The target is the TusA-related sulfurtransferase from Anaerobranca.

Target sequence: MKEHFFNCGTETSLDLKRLRKQLKEMEVNDRIVIRLEGADAQQSEGIVEELERQGFDFQPHGGHEREYYYTAIKTR

Starting nanobody (VHH), numbered sequentially along the chain: QVQLQESGGGLVQPGGSLRLSCAASGFTSRIASYGWFRQAPGKEREFVAASDWSGGSTNYADSVKGRFTISTDNAKNTVYLQMNSLNSGDTAVYYCAAILLVFGGELPERLANYWGQGTQVTVSS

Here is the predicted structure of the unmutated complex.
């Protein structure tokens, strides 16, 4: 299994497009940490939608020093 | 894709109590946290209370600590706000919010993914 990192910056639409491609290329049991720099509702919703669409189990993390991220594993 | 509907608002005398409910429907499994906000006439909307989905982490605005209690019922996809010892400063429209992130501390409004339409609470003698 491989571990991946992705940073969702301030360009939400472009970043989500890039995330979609990276998630599609991952193999089952690969893991990813997705960090949100400018966390807001649009960004978190977009990330969750892609993770759900592409067959990931995920957990949200956040609040500590304004660090928000998801950890996820591809299950299908 | 998540809908929130508040209920339980109304008219109450100072010192009284109300319990607000917020029922979530749609894609509710994505909800990580719930929040309550309120907006009095002529004022900006302000944070009231927040809870993670499990009820294990809660936060309150200083103005409501000790009087209000947020709780969750995940089997019903419902969050509650028990409001005790109400005073005129609590008069406002109360909004339920659902959030797809876990947080520590007050819930920033910008993180709220979904909002209800609000329920009016009026405290008057």
């Amino acid at each position: 299994m491989k571990e991946h990192f992705f940073n969702c910056g301030t360009e939400t639409s472009l970043d989500l497009k890039r995330l979609r491609k990276q998630l599609k290329e991952m193999e089952v049991n690969d893991r990813i940490v997705i960090r949100l720099e400018g966390a807001d509702a649009q960004q978190s919703e977009g990330i969750v939608e892609e993770l759900e669409r592409q067959g990931f189990d995920f957990q949200p993390h956040g609040g500590h020093e304004r660090e928000y991220y998801y950890t996820a594993i591809k299950t299908r | 894709q998540v809908q929130l509907q508040e209920s339980g608002g109304g008219l109450v005398q100072p010192g009284g109590s109300l319990r607000l409910s917020c029922a979530a429907s749609g894609f509710t499994s994505r909800i990580a946290s719930y929040g309550w906000f309120r907006q009095a006439p002529g004022k900006e909307r302000e944070f009231v209370a927040a809870s993670d989905w499990s009820g294990g982490s809660t936060n309150y605005a200083d103005s409501v600590k000790g009087r209000f209690t947020i709780s969750t019922d995940n089997a019903k996809n419902t969050v509650y706000l028990q409001m005790n010892s109400l005073n005129s400063g609590d008069t406002a429209v109360y909004y339920c919010a659902a959030i797809l992130l876990v947080f520590g501390g007050e819930l920033p409004e910008r993180l709220a993914n979904y909002w209800g339409q609000g329920t009016q609470v009026t405290v008057s003698s």

All structures and changes in binding described here are computer predictions, not lab measurements.

Round 1 tries Y114N in the binder's CDR3, and it underperforms the starting design in silico. Tyr114 hydrogen bonds to Glu45 on a target helix, whereas the asparagine version cannot be placed reliably on the target. The shorter side chain probably fails to reach the carboxylate.

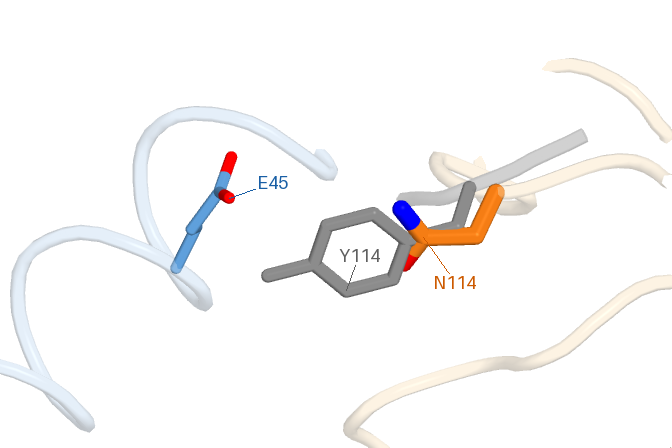
Y114N beside target Glu45, with the old side chain in gray, the new one in orange and target residues in blue. Here and below, any dashes link polar atoms that lie close in one sampled model; some don't hold up in repeat predictions, and the text doesn't count them.

In round 2, the CDR3 edit L100Y performs about level with the start. Either residue rests against the target's helical Ser44, Glu45 and Val48 and makes a backbone hydrogen bond to its Tyr70. Binder Arg30 also picks up packing against target Glu52, but with no clear benefit, Leu100 stays.

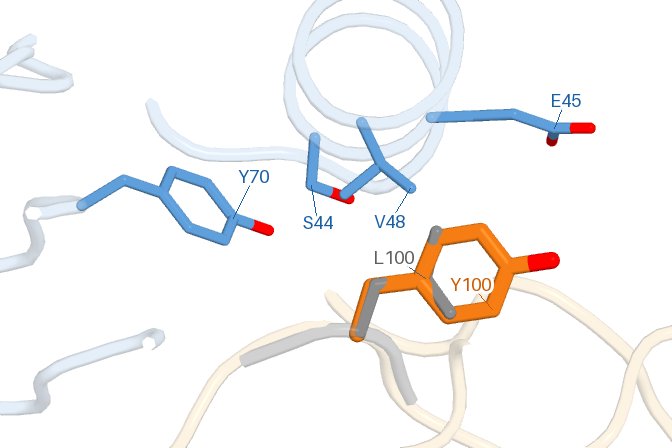
L100Y with target Ser44, Glu45, Val48 and Tyr70.

Round 3 moves one residue along to L101F, which underperforms the start by a wide margin. Leu101 nestles among target Leu36, Ser44, Tyr68 and Tyr70, and phenylalanine leaves the binding mode uncertain. Both side chains are hydrophobic, so the likely problem is the size and flat shape of the ring.

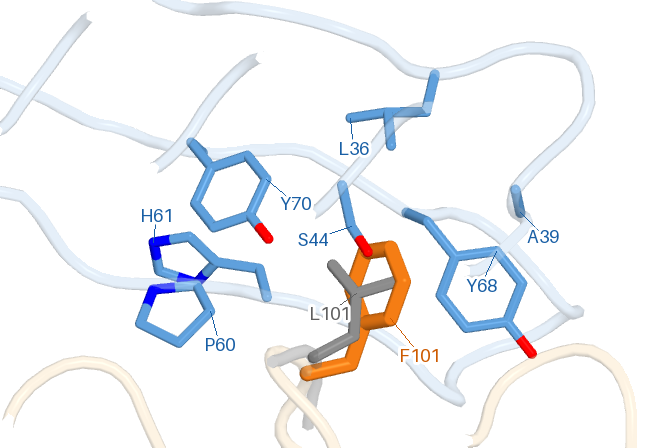
L101F among target residues including Leu36, Ser44, Tyr68 and Tyr70.

With A112V, also in CDR3, round 4 outperforms the start in silico and becomes the best design so far. Alanine and valine both only graze target Ala41, so the contacts don't explain the gain. An effect on the shape of the binder's loop is one possibility.

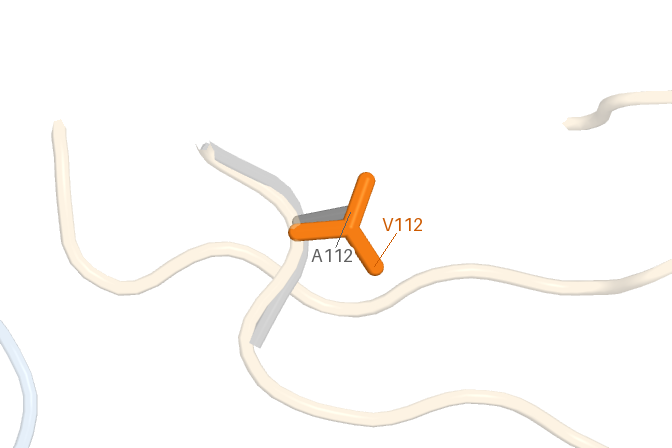
A112V, with no target residue near enough to draw.

Round 5 adds Y114F and heavily underperforms the best design so far. Tyr114 both leans on target Glu45 and hydrogen bonds to it, and the edited binder finds no dependable placement. Phenylalanine lacks only the hydroxyl, which suggests that the hydrogen bond matters a good deal.

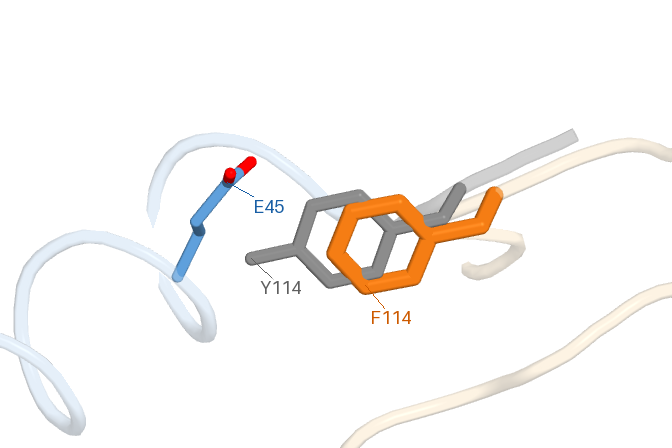
Y114F next to target Glu45.

The CDR3 edit in round 6 is V102P, and it outperforms the best design so far. Valine lies against target Pro60 alone, while proline also reaches the target's His61, Gly62 and Tyr68. Binder Ala32 loses its contact with Pro60, apparently an affordable trade. The broader fit may account for the gain, perhaps helped by proline stiffening the loop. V102P is carried forward with A112V.

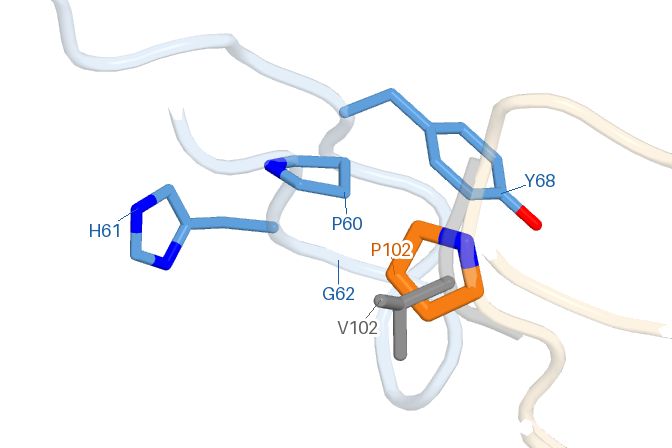
V102P with target Pro60, His61, Gly62 and Tyr68.

Round 7 tests V112I, which underperforms in silico, so Val112 remains. Isoleucine brushes target Ala41 just as lightly as valine does. Valine thus does better than both a smaller and a larger side chain, for reasons the target contacts don't reveal.

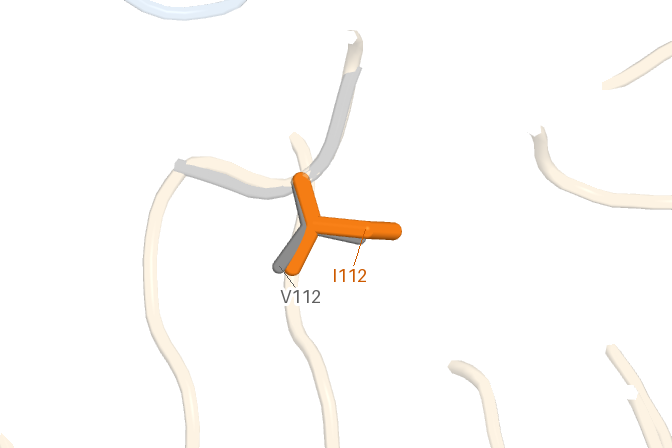
V112I, with no target residue within drawing range.

Round 8 turns to CDR1 with F27V and roughly matches the best design so far. Neither side chain does more than skim target Glu52, so the ring seems to contribute little to the interface. The edit is not kept.

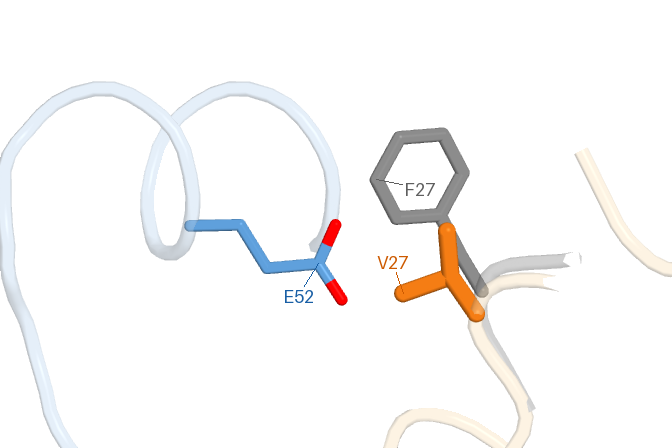
F27V near target Glu52.

Y114F returns in round 9, now alongside Pro102, and again underperforms by a large margin. The hydrogen bond and packing with target Glu45 dwindle to a faint touch, and binder Pro102 loses target Tyr68. New packing of binder Arg110 on target Asp40, and of binder Asn113 on Glu45, does not compensate. This strengthens the case for the tyrosine hydroxyl.

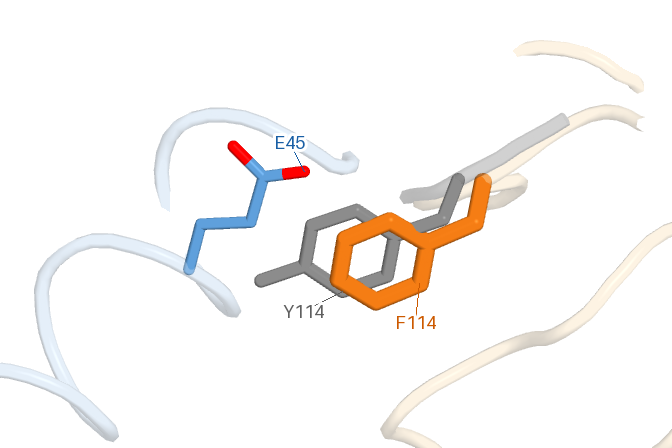
Y114F and target Glu45.

Round 10 brings V112P, a severe underperformer against the best design so far. Valine has only marginal contact with target Ala41, yet with proline the whole complex becomes uncertain. Proline removes a backbone NH and restricts the backbone angles, so it may distort the stretch of CDR3 that presents Asn113 and Tyr114.

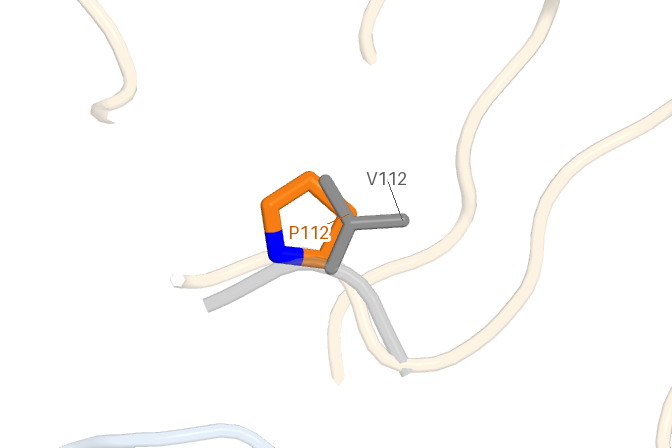
V112P, shown without target residues because none is close.

L100T, in round 11, also underperforms sharply in silico. Leucine covers target Ser44, Glu45 and Val48, while threonine yields no trustworthy arrangement. Since tyrosine is tolerated in round 2, the position probably needs a sizeable nonpolar surface, which a short, polar, beta-branched residue cannot supply.

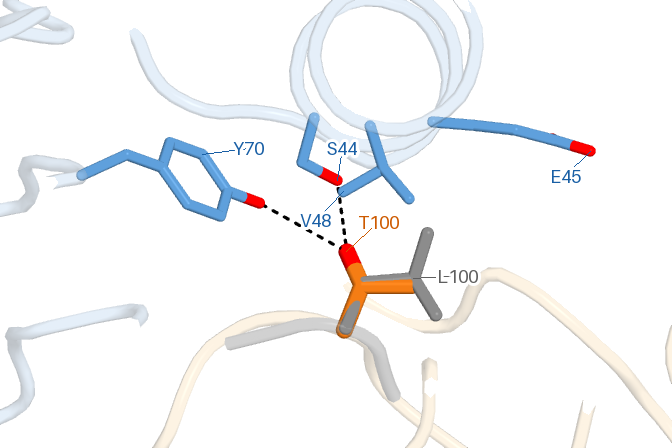
L100T with target Ser44, Glu45, Val48 and Tyr70.

Round 12 tries L101K and greatly underperforms the best design so far. At this stage Leu101 sits against target Ser44, Tyr68 and Tyr70, and the lysine variant has no well-defined binding mode. The likely cost is burying a charge in a largely aromatic pocket.

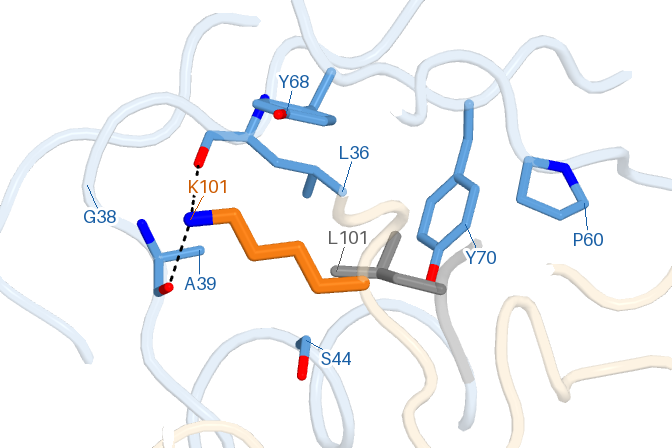
L101K among target residues including Leu36, Ser44, Tyr68 and Tyr70.

In round 13, the CDR1 edit R30L underperforms by a long way. Arg30 lies along target Val48 and Glu52 and forms a salt bridge with the latter. Leucine could offer packing but no charge to pair with this acidic helix, which may be why the binder's position becomes unreliable.

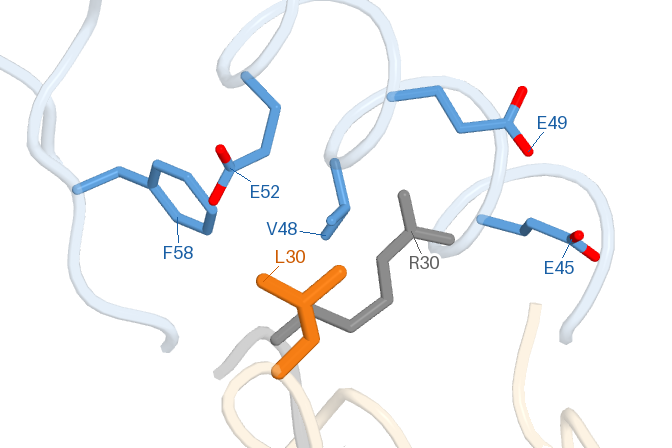
R30L with target Glu45, Val48, Glu49, Glu52 and Phe58.

Round 14 tests R30T, and it too underperforms heavily. Again no convincing complex emerges. Threonine is polar but short and neutral, so the two substitutions together suggest that arginine's reach and charge are what suit target Glu52.

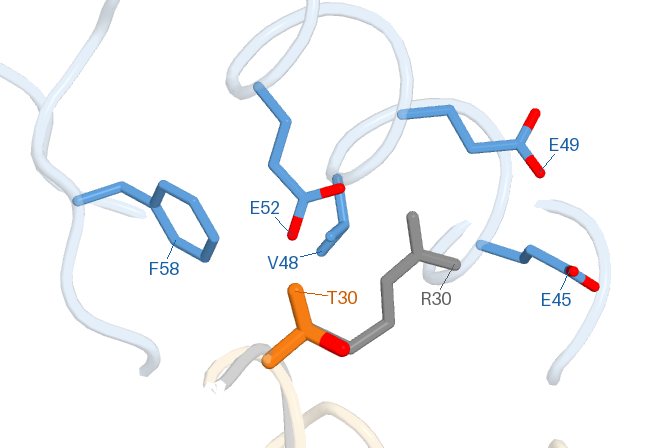
R30T laid onto the earlier design's pose, with target Glu45, Val48, Glu49, Glu52 and Phe58.

Round 15 repeats L101F on the best design so far and markedly underperforms it. The ring keeps leucine's partners, target Ser44, Tyr68 and Tyr70, and adds the target's Leu36 and Pro60. However, binder Leu100 loses its backbone hydrogen bond to Tyr70, and binder Pro102 comes off Tyr68. The larger residue appears to win its own contacts by displacing its neighbors.

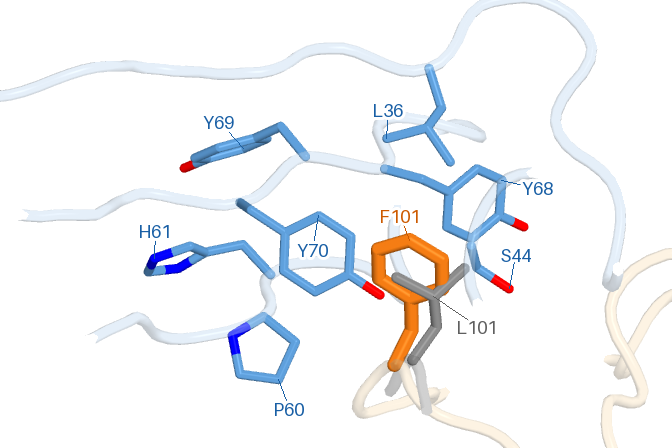
L101F with target residues including Leu36, Ser44, Pro60, Tyr68 and Tyr70.

With P102F, round 16 strongly underperforms in silico. Phenylalanine holds on to target Pro60 and His61 but gives up Gly62 and Tyr68, while binder Ala32 regains Pro60. That partly resembles the earlier valine arrangement, suggesting that proline's compact ring and constrained backbone matter more than hydrophobic bulk. Pro102 stays.

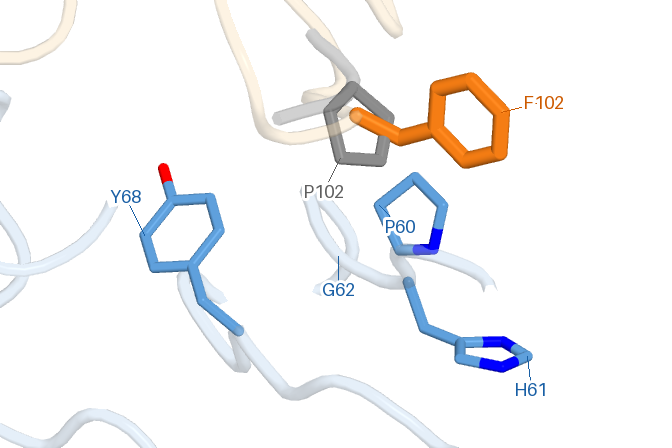
P102F with target Pro60, His61, Gly62 and Tyr68.

Round 17 tries F27R, which outperforms the best design so far and is kept. Where phenylalanine hardly meets target Glu52, arginine forms salt bridges with both Glu49 and Glu52 on the target helix. Binder Arg30 gains a bridge to Glu49 as well. Because valine makes little difference here, the benefit probably comes from adding a long, positive side chain rather than from removing the ring.

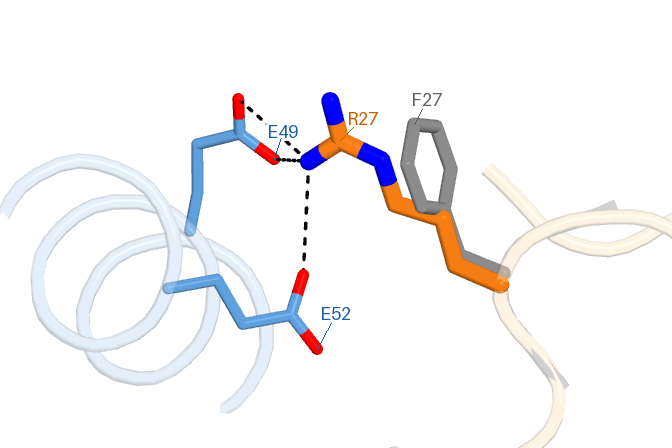
F27R with target Glu49 and Glu52.

The best design overall is F27R+V102P+A112V. It far outperforms the start in silico, although its interface is predicted with only moderate confidence.

Final sequence: QVQLQESGGGLVQPGGSLRLSCAASGRTSRIASYGWFRQAPGKEREFVAASDWSGGSTNYADSVKGRFTISTDNAKNTVYLQMNSLNSGDTAVYYCAAILLPFGGELPERLVNYWGQGTQVTVSS

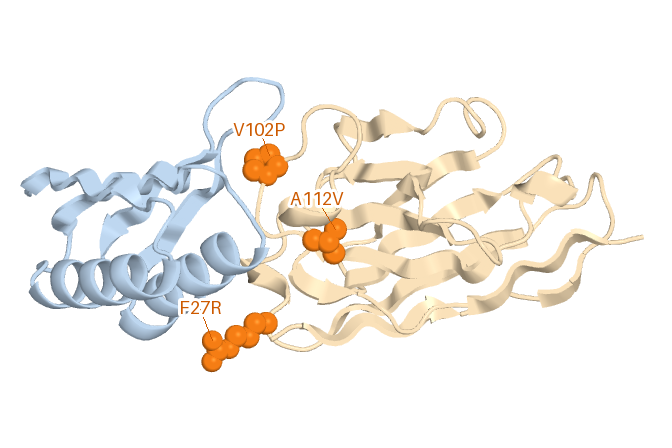
The whole final complex, with the target in pale blue, the binder in pale orange and the side chains changed by F27R+V102P+A112V as orange spheres.

Against this target, the predictions favor a binder that pairs with the acidic helix and fits closely against the nearby strands. In CDR1, that means arginines at 27 and 30 facing target Glu49 and Glu52. In CDR3, it means leucine or tyrosine at 100 against the helix, with the backbone bonded to target Tyr70, then leucine at 101 against target Tyr68 and Tyr70, and proline at 102 over target Pro60 to Gly62. Binder position 114 favors tyrosine, whose hydroxyl can bond to target Glu45, and valine is the best residue tried at 112. The binder's Arg110, Leu111 and Asn113 also engage the target around Ala39 and Ala41, though no edit tests them.

The predictions disfavor removing the charge at binder position 30 or the hydroxyl at 114, shrinking 100 to threonine, placing a charge at 101, putting phenylalanine at 101 or 102, and replacing Val112 with isoleucine or, especially, proline.